Antibody Fv mutants against fluoroacetyl-CoA thioesterase

The binder, an antibody Fv, covers exposed strands, a neighbouring helix and nearby loops on bacterial fluoroacetyl-CoA thioesterase. This surface mixes charged side chains with hydrophobic patches and accessible backbone.

Target: MSVTVGSKGRAACVVNDQNTAAAVGSGLLPVFATPQMIALMENAAVDATQASLEEGQGTVGTRLDVSHDAATPVGMQVWAEAEVTAVDGRKLTFAVTAYDETGPIGKGTHERFIIQNDKFLAKAQGKKKGN

Starting design: VH: EVKLLESGGGLVQPGGSQKLSCAASGFTFSRYYMSWVRQAPGKGLEWIGEINPDSSWINYTPSLKDKFIISRDNAKNTLYLQMSKVRSEDTALYYCARTNASGMEYWGQGTTLTVSS VL: DIVMTQAAFSNPVTLGTSASISCRSSKSVQNNMGHNYLYWYLQKPGQSPQLLIYQGSYRASGVPDRFSSSGSGTDFTLRISRVEAEDVGVYYCAQFMRMRYTFGGGTKLEIK

Co-folded model of the target and the binder:
């Protein structure tokens, strides 16, 4: 199978005491952290593509250009959606958007690369031996 | 108060077409995802699909996507379900729902479509 | 598609005691961040469904704390402590992985 332009994915969570800016150190207030919104956007991009990959493959994130335009308090639901907008060999480009219960809270673009999981991990782990 | 009112059901001949409406009030309709769900007599719930605020993102249960078209008119606070080539198994109570993040928090009362023999 | 399986009937319960309703999915409804895309709805006789539980274990607004959900991945249980007469109805689990909402067949709660 192969990844196609227009493939869509979604990820959701609830803002809690562990994913606020104060909790993760990205700010001082108990509102949904920008890094956690970005993680949710990446998870949506994985959801959009993983089933179309071959066994043993995955994707890794390489670029994000996003805005976080509204704050979300603890207890509110948030979600992200991703749509594949371009496929260029192993490079995948996504439009990503995040929402809370009142509407959009952030948006932008994201790039991921298709990789062989075991080979990618082994190369990264080899850095511990000076390889 | 969030209110959703479905209409447009009734008796339809097999092979016919029908358009259901869902009138929304008590919230800013243009900011929310909306869904359609149906329930055949004596049966469980079946999700038909969803539509995002600006209609740029419409999802269907795959087996239904060629028969049903979801649309919305934000100026009229109305959600629509256009059905074509209806069959007896499309007889059901049709609900609209306001979707929040990952759940359908508010549901209408439903409108009944009956496909006669 | 992910199939959600429920027994059609719960074991009958006495008012004021606890009930449990099980739901099993054919594939994991937990994402790789640990979030469970599992939902519970109640449809009381003659009424529209109402959301009880979202994202595995969170109670929807206005739902009493005697309703709780536990489990992860493929096996989930809705518990109702101190069952009341108005809890009678059909309980549906649902999932929303991979952009598709699917419901279980529903479990009817019966009172002795």
């Amino acid at each position: 199978m192969s990844v196609t332009v227009g493939s869509k994915g979604r990820a959701a969570c609830v803002v809690n005491d562990q994913n606020t800016a104060a909790a993760v150190g990205s700010g001082l207030l108990p509102v949904f952290a920008t890094p956690q919104m970005i993680a949710l956007m990446e998870n949506a991009a994985v959801d959009a593509t993983q089933a179309s990959l071959e066994e043993g493959q995955g994707t890794v994130g390489t670029r994000l250009d996003v805005s976080h335009d509204a704050a979300t308090p603890v207890g509110m639901q948030v979600w992200a959606e991703a749509e594949v907008t371009a496929v260029d060999g192993r490079k995948l480009t996504f439009a990503v958007t995040a929402y809370d219960e009142t509407g959009p809270i952030g948006k932008g673009t994201h790039e991921r690369f298709i990789i062989q999981n075991d080979k990618f991990l082994a190369k990264a782990q080899g850095k511990k031996k000076g390889n | 108060e969030v209110k959703l009112l479905e209409s447009g059901g009734g008796l339809v001949q097999p092979g016919g077409s029908q358009k259901l409406s869902c009138a929304a009030s008590g919230f800013t309709f243009s900011r929310y995802y909306m869904s359609w769900v149906r329930q055949a007599p004596g049966k469980g719930l079946e999700w038909i699909g969803e539509i995002n605020p600006d209609s740029s993102w419409i999802n269907y249960t795959p087996s239904l996507k060629d028969k049903f078209i979801i649309s919305r008119d934000n100026a009229k606070n109305t959600l629509y379900l256009q059905m074509s080539k209806v069959r007896s198994e499309d007889t059901a109570l049709y609900y609209c729902a306001r979707t929040n993040a990952s759940g359908m928090e508010y549901w209408g009362q439903g409108t009944t479509l009956t496909v006669s023999s | 598609d992910i199939v959600m399986t429920q027994a059609a009937f719960s074991n009958p319960v006495t008012l004021g005691t606890s009930a449990s309703i099980s739901c099993r999915s054919s594939k994991s409804v937990q994402n790789n961040m640990g979030h469970n895309y599992l939902y519970w709805y109640l449809q009381k006789p003659g009424q529209s469904p109402q959301l009880l539980i979202y994202q595995g274990s969170y109670r929807a607004s206005g739902v009493p704390d005697r309703f709780s959900s536990s489990g992860s991945g493929t096996d989930f249980t809705l518990r109702i402590s101190r069952v009341e007469a108005e809890d009678v109805g059909v309980y549906y689990c649902a999932q929303f992985m991979r952009m598709r909402y699917t419901f279980g067949g529903g479990t009817k709660l019966e009172i002795k």

All structures and outcomes here are computed predictions, untested by experiment. Numbering runs sequentially along each chain, without an antibody numbering scheme. The starting design is the current lead until a mutant improves on it.

1. The first mutant combines heavy-chain R31S and Y33T with light-chain Y58V and F96Y. Heavy-chain Arg31 hydrogen-bonds to the target's Thr102 backbone, and heavy-chain Tyr33 lies against target Trp79, Glu81 and Tyr99, bonding to Glu81. The light-chain rings meet target Val14 and Arg10, respectively. The changes sharply decrease predicted affinity. No reliable pose emerges, so lost aromatic packing is only a possible cause.

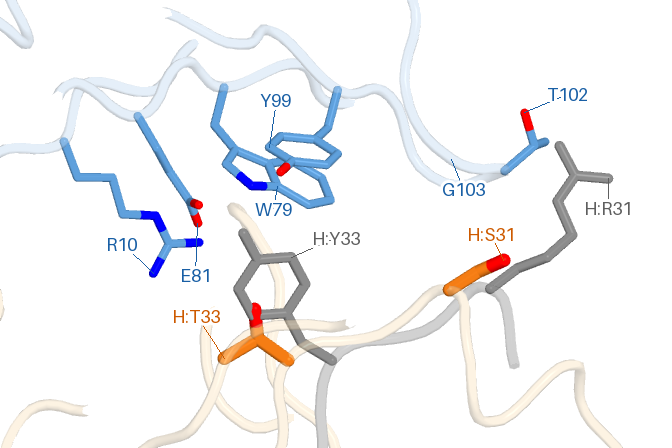
Heavy-chain Y33T and R31S, with old side chains gray, new ones orange, and target residues including Trp79, Glu81 and Thr102 blue. Dashes in these pictures mark polar contacts in a single prediction; the text counts only contacts that most of the models share.

2. Heavy-chain Y32R is tried with light-chain Y37L, Y58F and R98H. Light-chain Tyr37 rests on target Ala11 and Ala12 and hydrogen-bonds to the latter's backbone. Binding drops, per model. The leucine makes no lasting contact, which probably outweighs a new bond from heavy-chain Arg32 to the target's Glu101 backbone.

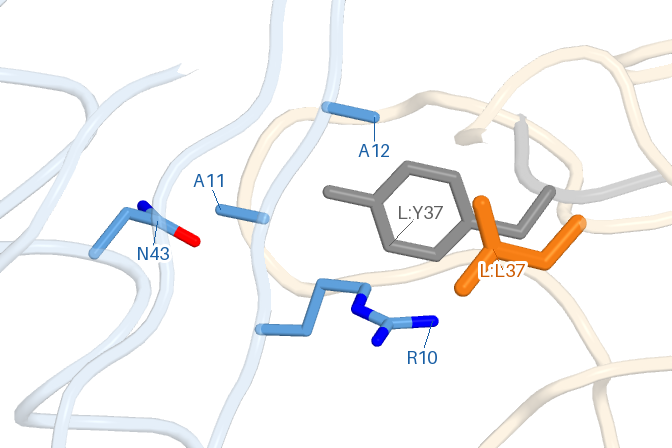
Light-chain Y37L with target Ala11 and Ala12.

3. This mutant carries heavy-chain Y33K, W57Y and N100S with light-chain Y54L. On the target, the old residues touch Glu81, Lys8, Glu101 and Val14, respectively, among others. The predicted effect is to weaken binding greatly. The binder's placement becomes uncertain, perhaps because several aromatic contacts are disturbed together.

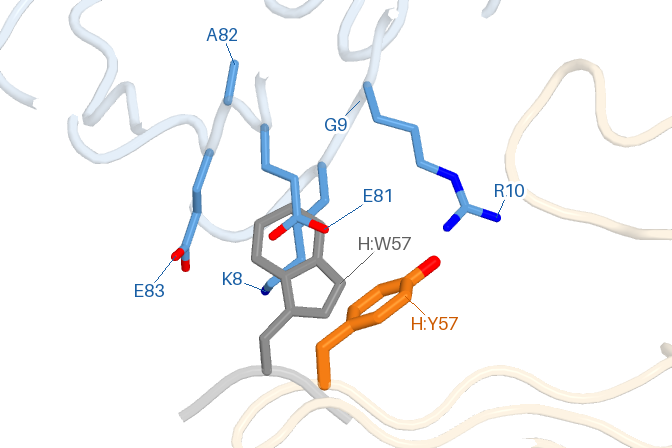
Heavy-chain W57Y with target Lys8, Glu81 and Ala82.

4. Heavy-chain N100Y accompanies light-chain H35D, G56A and R98N. The old asparagine hydrogen-bonds to target Glu101, and the histidine to the target's Ala12 backbone. The changes leave predicted affinity about the same and are not kept. Heavy-chain Tyr100 spreads over target Gln77, Trp79 and Glu101, but the histidine's bond disappears, as does one from light-chain Asn32 to target Asn43. Gains and losses may cancel.

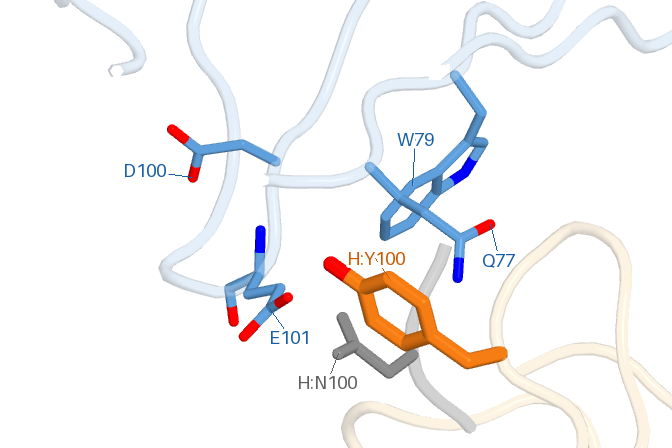
Heavy-chain N100Y with target Gln77, Trp79 and Glu101.

5. Next come heavy-chain Y33I, N52D, S102K and G103K. Of the old residues, only Tyr33 has substantial contacts, around target Glu81. Modelled binding holds roughly steady, and the current lead stays. The isoleucine only grazes the surface, while heavy-chain Asp52 and Lys103 form salt bridges to target Arg10 and Glu101, respectively. These charge pairs may compensate for the missing ring.

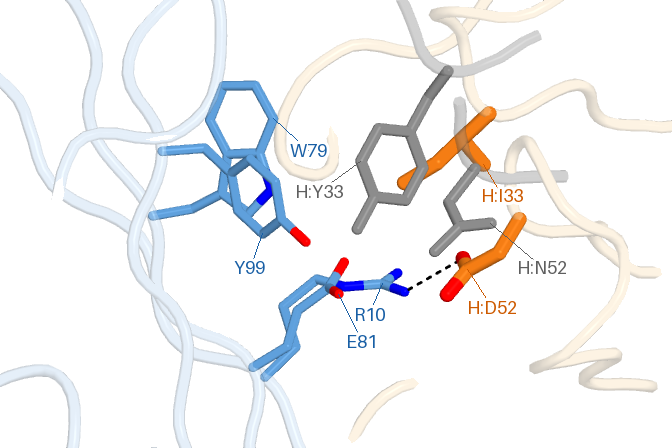
Heavy-chain Y33I and N52D with target Arg10 and Glu81.

6. Heavy-chain A101L and E105Q join light-chain F96I and R98S. The alanine sits against target Gln77 and Trp79, and the phenylalanine against target Arg10. Together they weaken binding in the prediction. The new leucine reaches Arg10, but the isoleucine does not, and heavy-chain Asn100 leaves target Glu101. The extra bulk may displace the third heavy-chain binding loop.

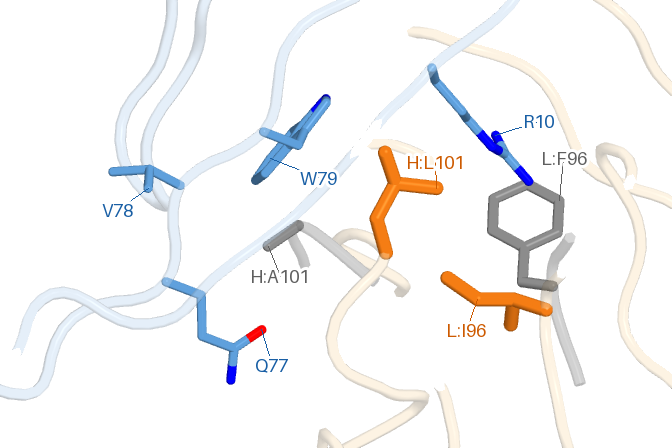
Heavy-chain A101L and light-chain F96I with target Arg10, Gln77 and Trp79.

7. Heavy-chain Y33R and light-chain Y37F replace tyrosines that hydrogen-bond to target Glu81 and the target's Ala12 backbone, respectively. The pair greatly decreases computed affinity. No dependable structure results. Losing both hydroxyl groups is a plausible cause, but the two effects cannot be separated.

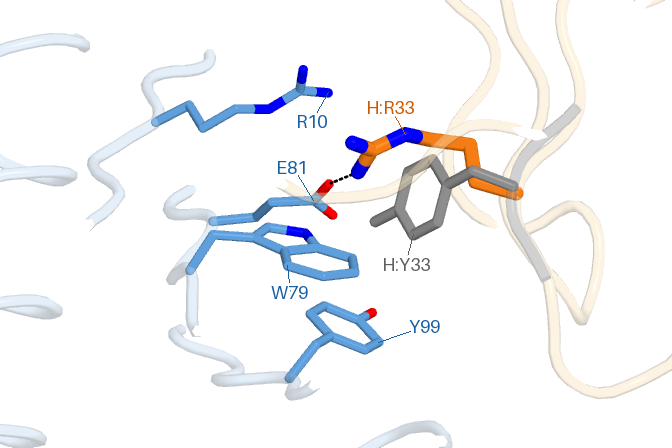
Heavy-chain Y33R with target Arg10, Trp79 and Glu81.

8. Heavy-chain R31Q is tried with light-chain Y54F, Q55V and R98L. Light-chain Tyr54, a framework residue, contacts target Val14 and Gln77, while the adjacent glutamine meets target Ala12 and Cys13. Binding falls steeply, per model. The pose is unresolved, so a need for polar groups beside this strand remains a guess.

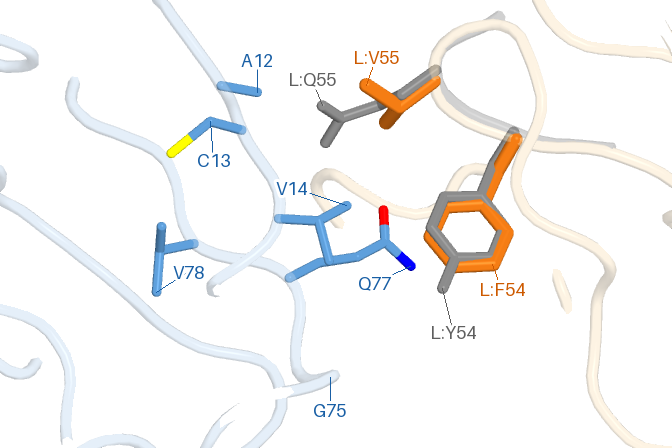
Light-chain Q55V and Y54F, laid onto the earlier design's pose, with target Ala12, Cys13, Val14 and Gln77.

9. This mutant has heavy-chain R31F and S102M with light-chain Y37F and Y54R. The two tyrosines lie along the target strand bearing Ala12 and Val14. The expected effect is much weaker binding. No trustworthy contacts can be read, though both tyrosines have been replaced in earlier losing mutants, which suggests that their hold on this strand matters.

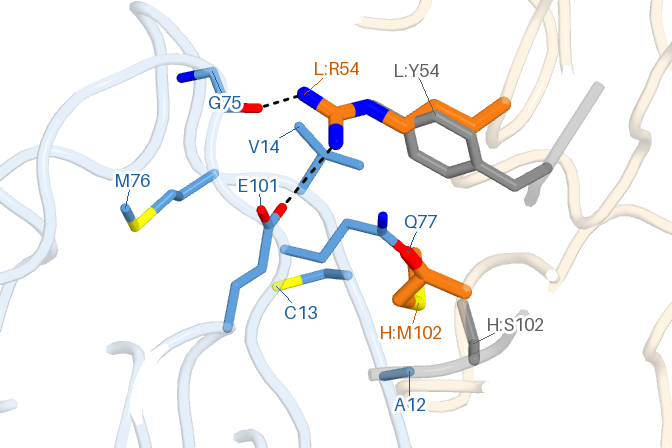
Light-chain Y54R and heavy-chain S102M with target Ala12, Val14 and Gln77.

10. Heavy-chain N100L and G103I come with light-chain H35Y and R98Q. The asparagine bonds to target Glu101, and the histidine touches target Cys13 and bonds to the Ala12 backbone. The changes increase predicted affinity, and all four enter the current lead. Heavy-chain Leu100 lies against target Trp79 and Glu101. Light-chain Tyr35 keeps the Cys13 contact and hydrogen-bonds to target Asn19. Hydrophobic cover for the tryptophan and the tyrosine's longer reach may both contribute.

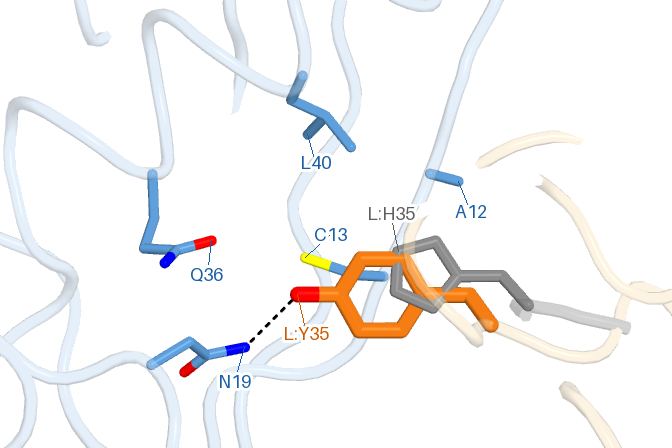
Light-chain H35Y with target Ala12, Cys13 and Asn19.

11. Heavy-chain W57I is tried with light-chain Y35H, Y58M and Q98R. The tryptophan covers target Lys8 and Gly9, while the tyrosines reach target Asn19 and Val14, respectively. Modelled binding drops sharply. The isoleucine retains only Lys8, the histidine trades Asn19 for the target's Ala12 backbone, and neither light-chain Met58 nor Tyr54 holds Val14. Reduced aromatic cover of the strand probably contributes.

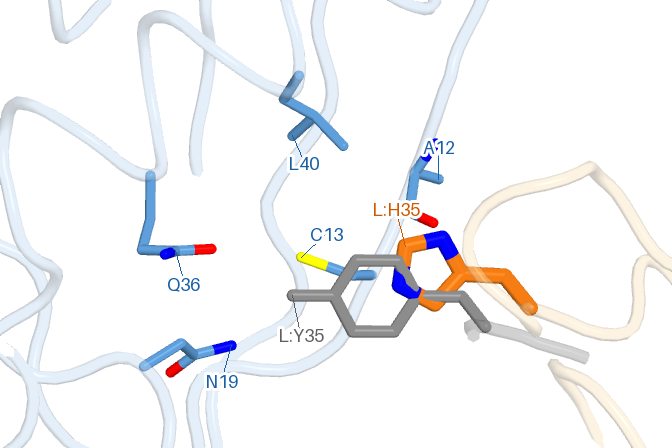
Light-chain Y35H with target Ala12, Cys13 and Asn19.

12. Light-chain M33F and Y54W enlarge two interface residues. The methionine lies on the target helix at Ala39, Leu40 and Asn43, and the tyrosine on target Val14 and Gln77. What they do to predicted binding is weaken it greatly. Both replacements keep the same partners, so the contacts do not explain the loss; a poorer fit of the larger groups is possible.

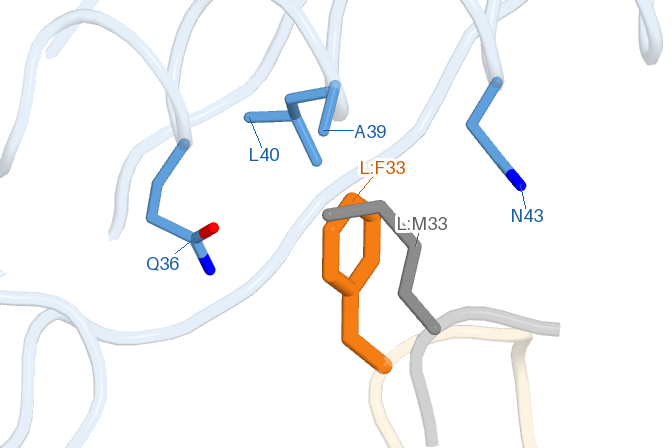
Light-chain M33F with target Ala39, Leu40 and Asn43.

13. Heavy-chain L100Q pairs with light-chain Y35R. The leucine touches target Trp79 and Glu101, and the tyrosine target Cys13 and Asn19. The changes strongly decrease predicted affinity. Glutamine keeps only Trp79 and arginine only Cys13. The lost Asn19 bond and more polar packing surfaces are likely costs.

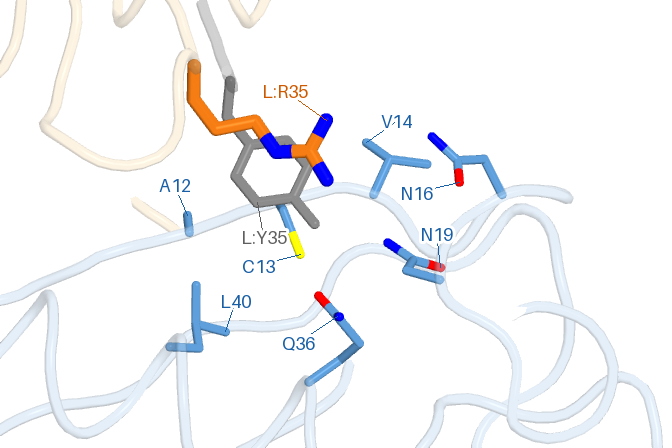
Light-chain Y35R with target Cys13 and Asn19.

14. Heavy-chain E50Q and S102G are tried with light-chain Y37R and F96I. The glutamate forms a salt bridge with target Arg10, which the phenylalanine also contacts, and the tyrosine bonds to the target's Ala12 backbone. Binding plunges, per model, and no reliable pose is found. Removing a negative charge and adding a positive one near Arg10 may repel the target.

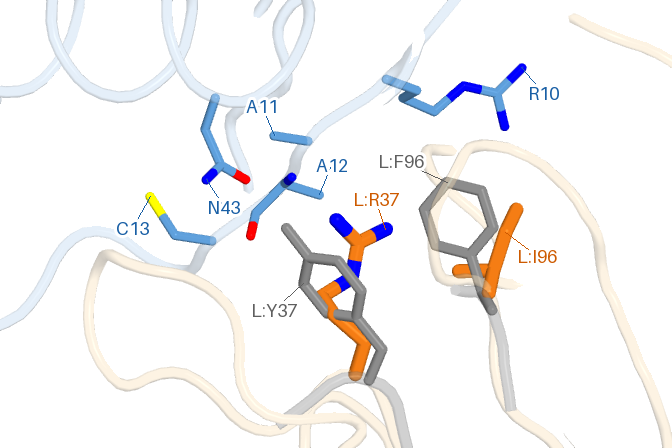
Light-chain Y37R and F96I, laid onto the earlier design's pose, with target Arg10 and Ala12.

15. Heavy-chain L100N accompanies light-chain N32S, M33L and Y35H. The old residues' target partners include Trp79, Asn43, Leu40 and Asn19, in that order. The computed effect is to weaken binding. Light-chain Ser32 and Leu33 preserve the helix contacts, but the two reversions give up target Glu101 and Asn19, making them the likelier cause.

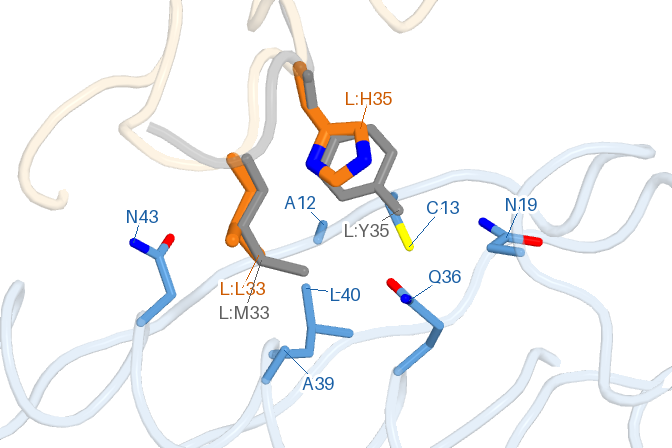
Light-chain M33L and Y35H with target Cys13, Asn19, Leu40 and Asn43.

16. Heavy-chain R31K and S102T alter residues that have no persistent target contact in the current lead. The changes increase predicted affinity, and both are carried forward. The lysine stays free, while the threonine brushes target Ala12 and Gln77. Its added methyl group may fill a small gap, but such faint contacts explain little.

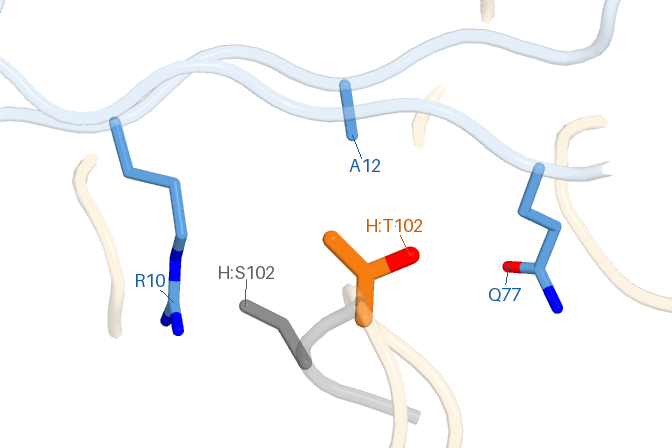
Heavy-chain S102T with target Arg10, Ala12 and Gln77.

17. Heavy-chain S55G, T99G and E105D are tried with light-chain R100L. None of the old residues consistently touches the target. Binding rises, per model, and this mutant becomes the current lead. The replacements make no lasting contacts either, but the backbone of heavy-chain Ala101 gains a hydrogen bond to target Arg10. The benefit may be indirect, through a shift in loop shape.

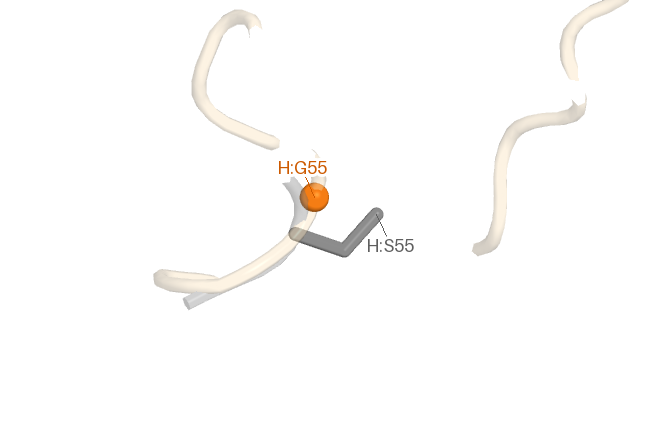
Heavy-chain S55G, with no target residue close enough to draw.

The best design overall is mutant 17, predicted to bind far better than the start, with a confidently modelled interface. It carries heavy-chain R31K, S55G, T99G, N100L, S102T, G103I and E105D, plus light-chain H35Y, R98Q and R100L.

Final design: VH: EVKLLESGGGLVQPGGSQKLSCAASGFTFSKYYMSWVRQAPGKGLEWIGEINPDGSWINYTPSLKDKFIISRDNAKNTLYLQMSKVRSEDTALYYCARGLATIMDYWGQGTTLTVSS VL: DIVMTQAAFSNPVTLGTSASISCRSSKSVQNNMGYNYLYWYLQKPGQSPQLLIYQGSYRASGVPDRFSSSGSGTDFTLRISRVEAEDVGVYYCAQFMQMLYTFGGGTKLEIK

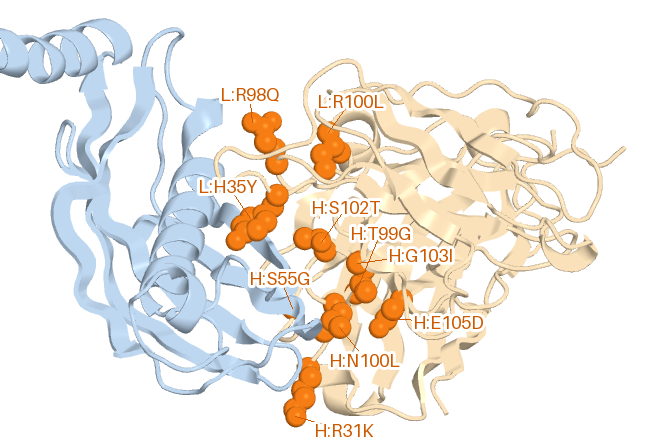
The whole final complex, with the target pale blue, the binder pale orange and side chains that differ from the start as orange spheres.

The predictions favor aromatic cover along the target strand from Lys8 to Val14, although no change is tested alone and each preference is an inference. Target Arg10 suits an acidic partner, heavy-chain Glu50, with packing from heavy-chain Tyr33 and light-chain Phe96 and Met99. Heavy-chain Trp57 covers target Lys8 and Gly9. Light-chain Tyr35, Tyr37 and Tyr58 supply hydrogen bonds to target Asn19, the Ala12 backbone and Asn16, respectively, while light-chain Tyr54 covers target Val14 and Gln77.

Beside that strand, the favored design places a small heavy-chain Ala101 and a hydrophobic heavy-chain Leu100 against target Trp79. The target helix takes flexible light-chain Met33, with light-chain Asn31 and Asn32 bonding to target Asn43.

The predictions argue against replacing light-chain Tyr35, Tyr37, Tyr54 or Phe96, shrinking heavy-chain Trp57, adding bulk at already packed sites, or swapping interface tyrosines for basic residues. They favor keeping these contacts and adjusting the loop residues around them.